The binder covers a patch of strands and adjoining loops, with a helix at one edge, on a NUDIX hydrolase from Halobacteriales. The patch offers nonpolar side chains, backbone groups open to hydrogen bonding and a few charges.

Target sequence: MSHSIWTPSPSGSTASRQRCRDGFHVRRGVKALVTTSDGSVLLIRERHADGTPFWTLPGGGVQHGESATGALEREVAEELQCTCVPGAARTAFPYVHCSRHRTASVYVVYDCALLTRPRPNGAHGVTAARWASPESLPSGTLPQVRAVVSEHVA

Starting binder, a nanobody (VHH): DVQLVESGGGLVQPGGSLRLSCAASGRSISSDTMGWFRQAPGKEREFVVAITGGGRTKDAVSLEGRFTISRDNAKNTVYLQINSLRPEDTAVYYCASFHPEYGIIYDSSNSIVYWGQGTLVTVSS

Here is the predicted structure of the unmutated complex.
């Protein structure tokens, strides 16, 4: 069965350059889908601007001049203090940032292998990391992440 | 399946150099991500270096560039060059073949990787 993928225009491929006619910014982002042989998935906990915790996949925005996979390696190193190898792109999802600016990201989700043990990095906004079963994801997991896990992790 | 056989380990003096080989059989590894890991007695297996199918290399920052991986596709073999050997480099060195869909490489109990049997490097103190 084909997965439903919502993607904005590719013309917004660099986060620093993306600007819609109406002042709405669209950023490129990347997310790492790290799974174990028994079907667990790696989630990280971050906080919204109001302090409310949420769970998401490791990753973030693609910087100017950075390849998608280079961005993923950097984000995993920053957020989890570990080395990884990105794999194939699996899907993409949009995310509207509820902070004050009209900003949305399109995150491309990549398979990703970790070469070293992840350690959440509070200095980069990551307050926890968890291996989660698709059947029992933590409360506060972003709906878009729940959809990715449900459709791409058996 | 792929079988991996490491060779080239032995006893070496501090400051010396050593080249390890990992010969693959059963299929081509030319597009695989290949890695070297090591395990000292009583310690966890740790990442040393890796090379992707596209030829990009990654190394453990703590090893300060003393470890270099290379690939010879004609021989279906990867190499580990170890320079400026120190006593703390004493370990069993393992070759690994994996793909990124096997999300945990560092944890041998949860890993879906092809491992060699290992080759011992001893650096005399």
């Amino acid at each position: 069965m084909s997965h439903s993928i919502w993607t904005p225009s590719p013309s917004g491929s660099t986060a620093s350059r993306q600007r819609c006619r109406d002042g709405f910014h669209v950023r490129r982002g990347v997310k790492a889908l790290v799974t174990t042989s028994d079907g667990s998935v790696l989630l990280i906990r971050e906080r919204h601007a109001d302090g409310t915790p949420f769970w998401t996949l490791p990753g973030g925005g693609v910087q100017h001049g950075e390849s998608a996979t280079g961005a993923l390696e950097r984000e995993v190193a920053e957020e989890l203090q570990c080395t990884c190898v990105p794999g194939a792109a699996r899907t993409a999802f949009p995310y509207v940032h509820c902070s004050r600016h009209r900003t949305a990201s399109v995150y491309v989700v990549y398979d990703c292998a970790l070469l070293t043990r992840p350690r959440p990095n509070g200095a980069h906004g990551v307050t926890a990391a968890r291996w989660a079963s698709p059947e029992s994801l933590p409360s506060g997991t972003l709906p878009q992440v729940r959809a990715v896990v449900s459709e791409h992790v058996a | 399946d792929v079988q991996l056989v490491e060779s080239g380990g032995g006893l070496v003096q501090p400051g010396g150099s050593l080249r390890l080989s990992c010969a693959a059989s059963g299929r081509s590894i030319s597009s695989d991500t290949m890695g070297w890991f090591r395990q000292a007695p009583g310690k966890e297996r740790e990442f040393v270096v890796a090379i992707t199918g596209g030829g990009r290399t990654k190394d453990a920052v703590s090893l300060e560039g003393r470890f270099t991986i290379s690939r010879d596709n004609a021989k279906n073999t990867v190499y580990l060059q170890i320079n400026s050997l120190r006593p703390e480099d004493t370990a069993v060195y393992y070759c690994a073949s994996f793909h990124p869909e096997y999300g945990i490489i560092y944890d041998s109990s949860n890993s879906i990787v092809y491992w060699g049997q290992g080759t011992l490097v001893t650096v005399s103190s």

Numbering runs sequentially along each chain and follows no antibody scheme. All structures and binding outcomes here are computer predictions, not measurements.

Initially, the binder's CDR3 loop supplies most contacts, many with target residues A113 to P118. CDR1 and CDR2 meet target V85, while framework residues F47 and E44 engage target L115, T116 and R117. Each round mutates the running best, beginning with this design.

Could F98W with G103P give the binder a tighter hold on the target?

No, the predicted hold is far looser. In CDR3, F98 rests on target L115, and G103 forms backbone hydrogen bonds with target T35 and L114. The variant cannot be placed reliably. Proline lacks a backbone NH and tryptophan adds bulk, so either could disturb the fit.

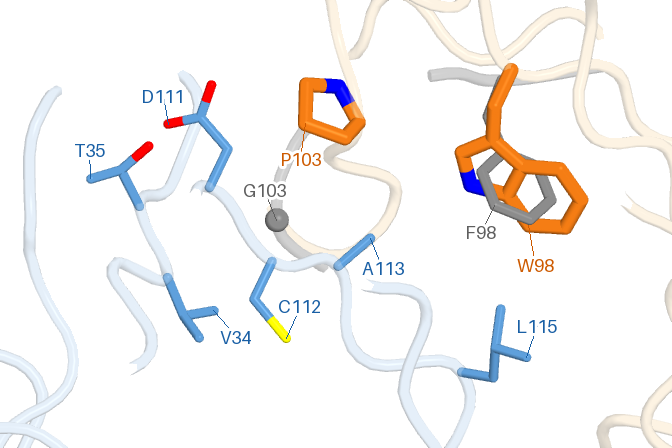
G103P and F98W, overlaid on the earlier pose near target T35 and L115, with old side chains gray, new ones orange and target residues blue. Each close-up shows one of several predicted models, with close polar atoms joined by dashes; some don't hold up in repeat predictions, and the text doesn't count them.

How would you characterise the effect of I105L with Y106F on binding?

Very unfavourable: predicted binding suffers greatly. These CDR3 neighbours originally cover target A113 through P118. No dependable pose emerges for the variant, so it is unclear whether the altered branching or the missing hydroxyl matters more.

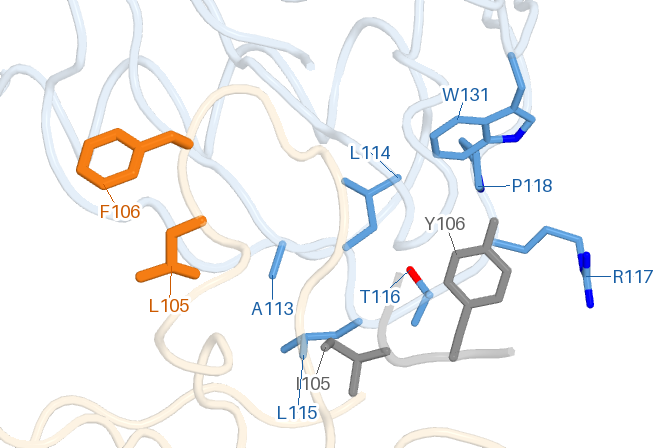
I105L and Y106F, overlaid on the earlier pose along target A113 to P118.

How should I105Y rank against the running best?

Far below it in predicted binding. Binder I105 lies against target A113, L114 and L115, pairing its backbone with that of L114. The variant's position is uncertain, but an aromatic ring may be too large for so close an approach.

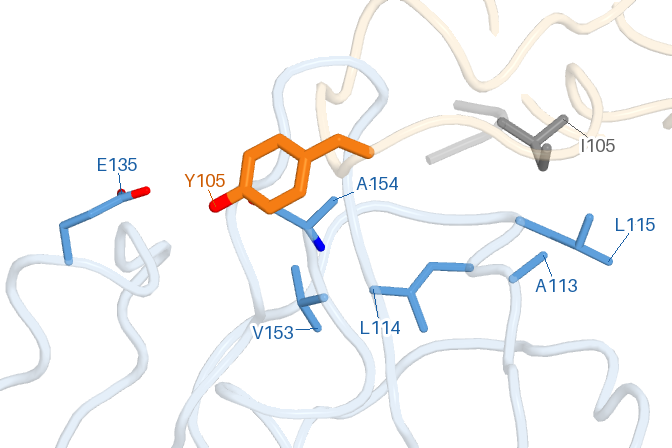
I105Y, overlaid on the earlier pose beside target A113, L114 and L115.

Would E101F with I104L hurt the binder's grip?

Yes, it is expected to weaken binding greatly. In CDR3, E101 sits near the similarly negative target D111, and I104 touches target T36 and W131. Removing that repulsion might seem helpful, yet the variant finds no convincing pose, and neither mutation can be singled out.

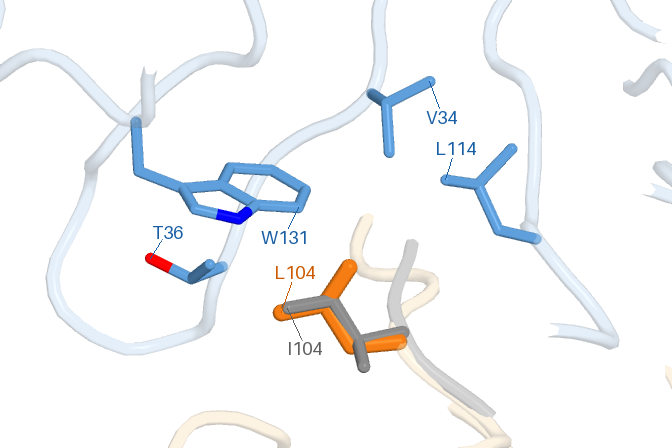
I104L beside target T36, L114 and W131.

How does K58Y change binding?

It boosts predicted binding. In CDR2, K58 forms a salt bridge with target E73 and touches target T83, C84 and V85. Tyrosine instead hydrogen-bonds to E73 and lies against it, keeps T83 and V85, and reaches target L115. A ring with a polar tip seems to suit this mixed surface, even though binder P100 loses a backbone hydrogen bond to target A113. K58Y joins the running best.

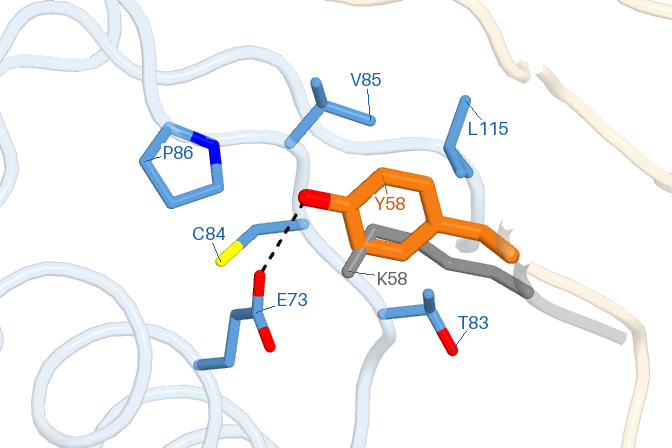
K58Y among target E73, T83, V85 and L115.

Could F98Y with Y106F tighten the hold?

No, the modelled hold is much looser. Both original rings touch target L115, and the mutations add a hydroxyl to one while removing it from the other. Burying a polar group at binder position 98 could be costly, as could trimming Y106, but without a trustworthy pose the cause stays open.

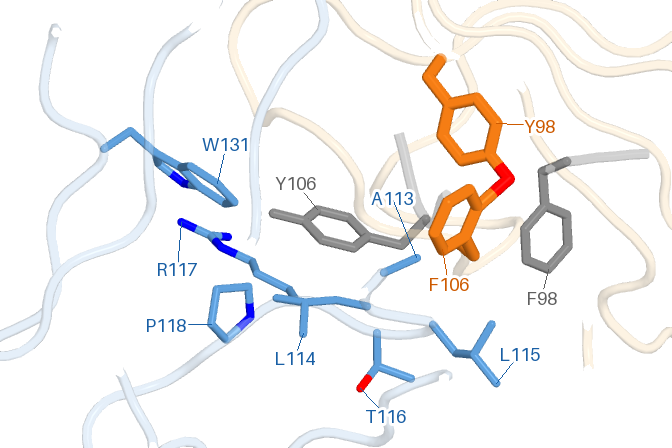
F98Y and Y106F beside target A113 to P118.

What effect does G103K have on binding?

An unfavourable one: computed binding suffers. Lysine keeps the backbone hydrogen bond to target L114 but loses the one to target T35, while binder I112 gains contact with target S37. Glycine, having no side chain, probably allows a loop shape that larger residues struggle to adopt.

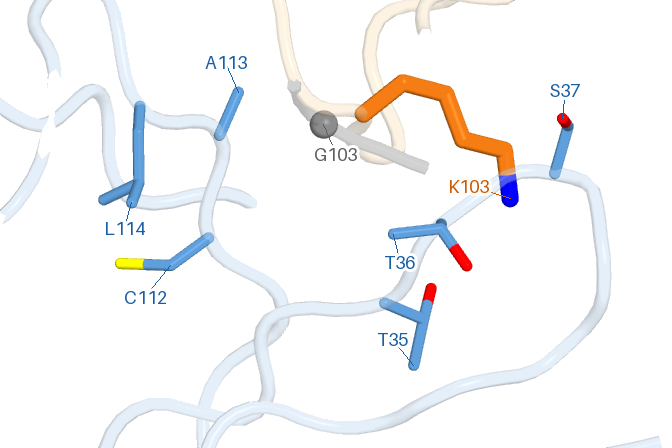
G103K near target T35, S37 and L114.

Where should R56H with I105Y rank against the running best?

Far below it, by prediction. In CDR2, R56 forms a salt bridge with target E73, which the shorter, mostly neutral histidine is unlikely to preserve. The variant has no reliable placement. I105Y alone is already very damaging in an earlier round, so histidine's share is unknown.

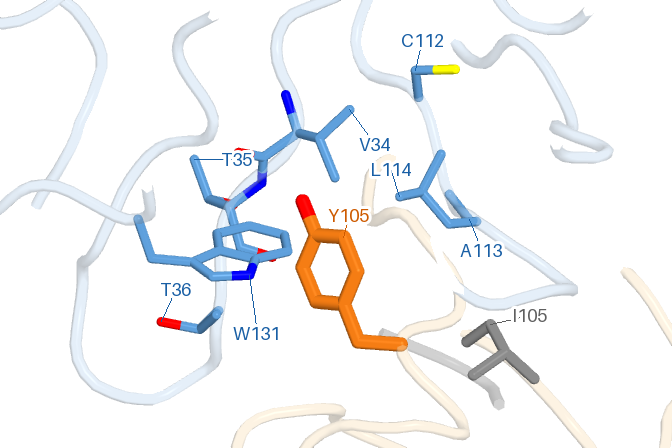
I105Y, overlaid on the earlier pose near target T35, A113 and L114.

Would H99N with E101R hurt the grip?

No, it is predicted to improve it. Binder position 99 makes no lasting target contact before or after. E101 has a backbone hydrogen bond to target T35 but sits near the negative target D111. Arginine lacks that bond here and rests against D111, although it approaches the positive target R90. Binder I112 gains contact with target S37, and binder P100 leaves target P86. Relief of the repulsion with D111 is plausible, but neither mutation is tested alone. Both are carried forward.

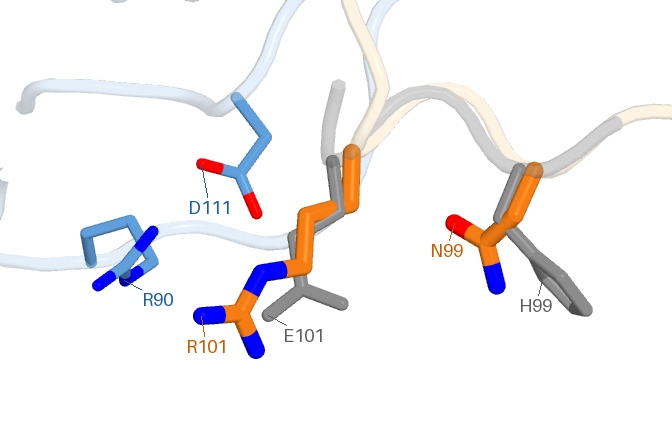
E101R and H99N with target R90 and D111.

Briefly, what does R101Y with I104L do to binding?

It erodes predicted binding. Tyrosine still touches target D111 and adds target G87 and A88, while leucine keeps target T36 and W131 and adds L114. Binder N110 meets target T36 as binder I112 leaves target S37. The broader contact does not explain the decline, which may reflect the loss of arginine's charge or isoleucine's shape.

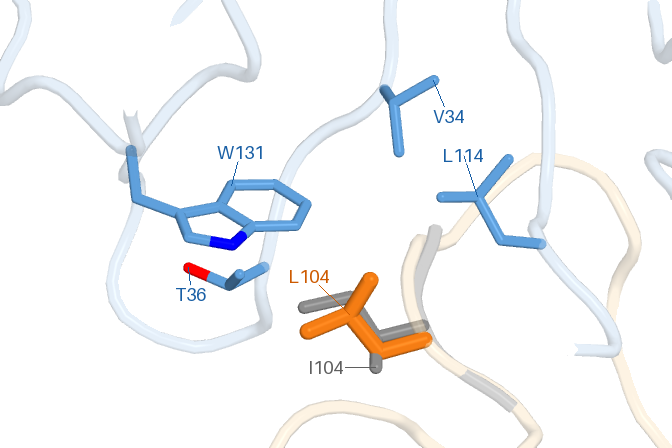
I104L among target V34, T36, L114 and W131.

Could R56N with I105L give a tighter hold?

No, a looser hold is predicted. Asparagine gives up the salt bridge to target E73. Leucine retains the backbone bond to target L114 and contact with L115, but its packing against target A113 and L114 disappears. Contacts also shift around binder Y58, F98 and P100. Both mutations remove interactions, so either could contribute.

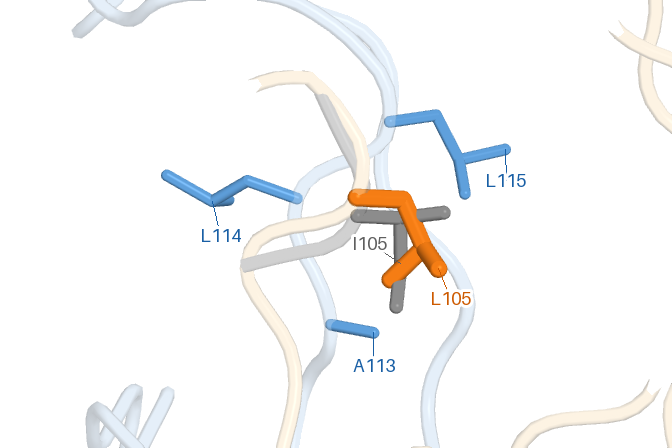
I105L beside target A113, L114 and L115.

How would you describe the effect of I104F with Y106E?

Strongly unfavourable: modelled binding falls sharply. Binder position 104 leaves target T36 and W131 and only grazes target L114 to T116. Glutamate touches target T36, abandoning tyrosine's broad contact with target L114 to P118. Binder Y102 gains target T36 and S37, while binder Y58 and P100 lose contacts. The loop appears to settle differently once its two side chains no longer match their sites.

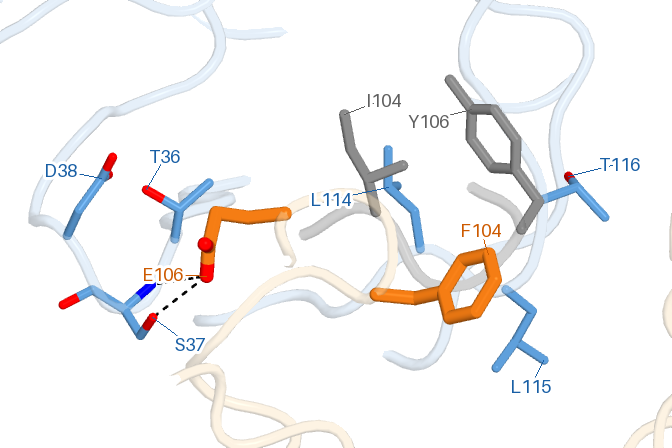
I104F and Y106E near target T36 and L114 to T116, with the old binder overlaid on the new pose.

How should G103E rank against the running best?

Far below it in computed binding. The residue's backbone bonds to target T35 but no longer to target L114. Binder I105 also loses target A113, and binder Y106 loses target L115. As with lysine, a side chain here seems to upset the backbone pairing, and the nearby target D111 may make a negative charge especially unwelcome.

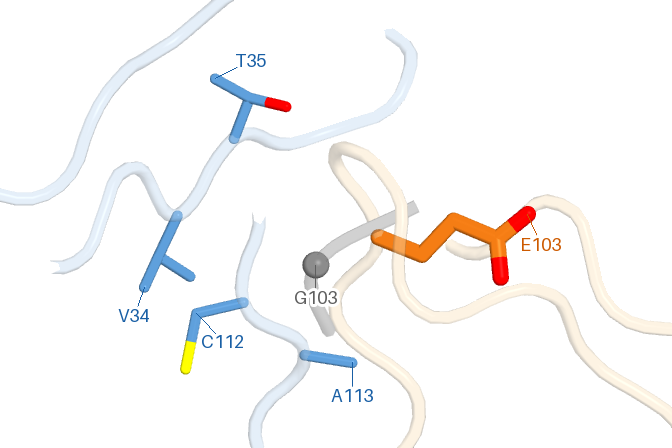
G103E near target V34, T35, C112 and A113.

Would P100L hurt the grip?

Yes, weaker binding is predicted. Leucine preserves this CDR3 position's contacts with target V85 and G87, but lacks the backbone hydrogen bond to target A113 that proline shows in the running best. Binder R101 leaves target D111 and bonds to the backbone of target H152, while binder Y102 meets target T36 and S37. Proline's rigidity may keep the loop aligned.

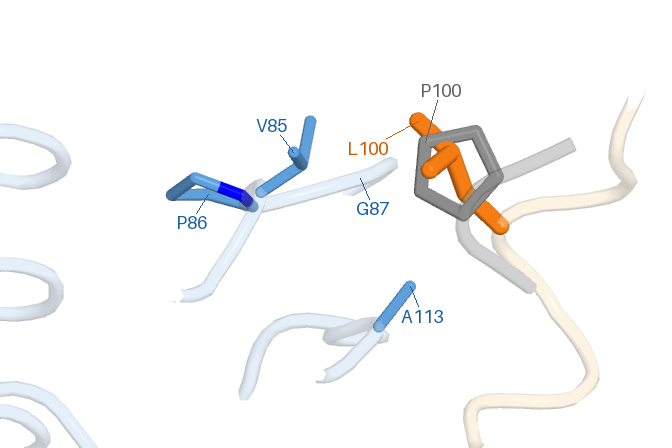
P100L beside target V85, G87 and A113.

In short, how does R56F change binding?

It erodes expected binding. The salt bridge to target E73 disappears, and phenylalanine finds no stable contact in its place. Binder N110 gains interactions with target T36 and S37, apparently too little to compensate. This single mutation suggests that arginine's charge and reach matter here.

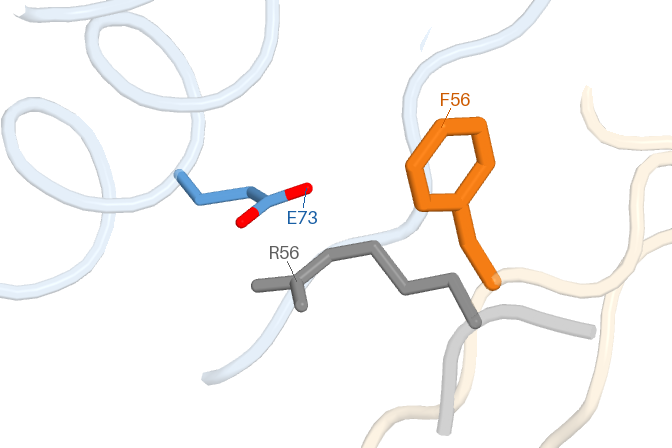
R56F with target E73.

Could T33Y with I112R tighten the binder's hold?

Yes, the predicted hold is tighter. In CDR1, T33 only brushes target V85 in the running best, whereas tyrosine sits against it. In CDR3, arginine makes fainter contact with target S37 than I112 does. Binder F98 gains target A113, binder P100 trades target V85 for D111 and C112, and binder Y58 loses target L115. Better coverage of V85 may help, though the mutations' effects are not separated. Both enter the running best.

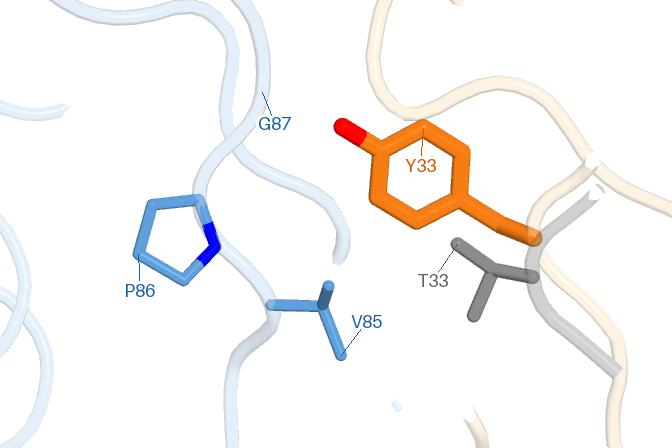
T33Y beside target V85, P86 and G87.

What is the effect of Y33W on binding?

Highly unfavourable: predicted binding drops steeply. Tryptophan merely skims target V85, where tyrosine makes solid contact, and binder P100 loses target D111, C112 and A113. The larger ring probably fits poorly and displaces the neighbouring CDR3.

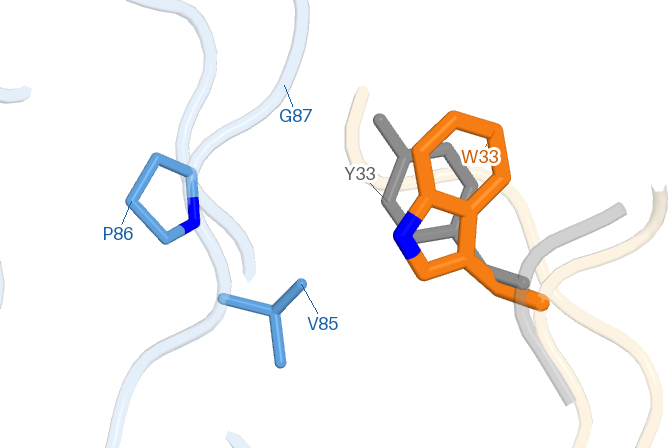
Y33W beside target V85, P86 and G87.

The best design overall carries T33Y, K58Y, H99N, E101R and I112R. It is predicted to bind far better than the starting nanobody, with a confidently modelled interface.

Final sequence: DVQLVESGGGLVQPGGSLRLSCAASGRSISSDYMGWFRQAPGKEREFVVAITGGGRTYDAVSLEGRFTISRDNAKNTVYLQINSLRPEDTAVYYCASFNPRYGIIYDSSNSRVYWGQGTLVTVSS

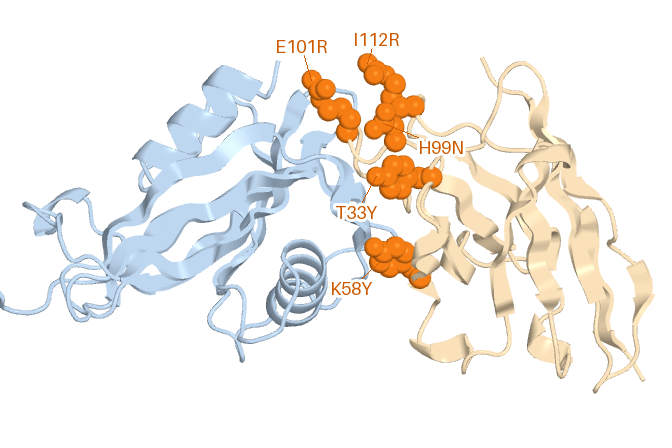
The whole final complex, with the target pale blue, the binder pale orange and side chains that differ from the start as orange spheres.

For this target, the predictions favour a CDR3 that pairs its backbone with target T35 and L114, with glycine at binder position 103 and proline at 100. Around that pairing they favour closely fitted side chains: binder I104 on target T36 and W131, binder F98 and I105 on target A113 and L115, and binder Y106 along target L114 to P118. Arginine at binder position 101 appears to suit target D111, although its gain comes together with H99N.

Outside CDR3, the preferred design meets target E73 with a long positive side chain at binder position 56 and a hydrogen-bonding ring at 58. That tyrosine also covers target V85 alongside binder Y33, which arrives together with I112R. Framework E44 keeps a salt bridge with target R117, and framework F47 rests on target L115 and T116, though neither is varied.

In the binder, the predictions argue against adding a side chain at 103, placing tyrosine at 105 or tryptophan at 33, replacing P100 with leucine, or removing the charge at 56. Even conservative mutations at 98, 104, 105 and 106 deserve caution, since every tested pair containing one lowers predicted binding.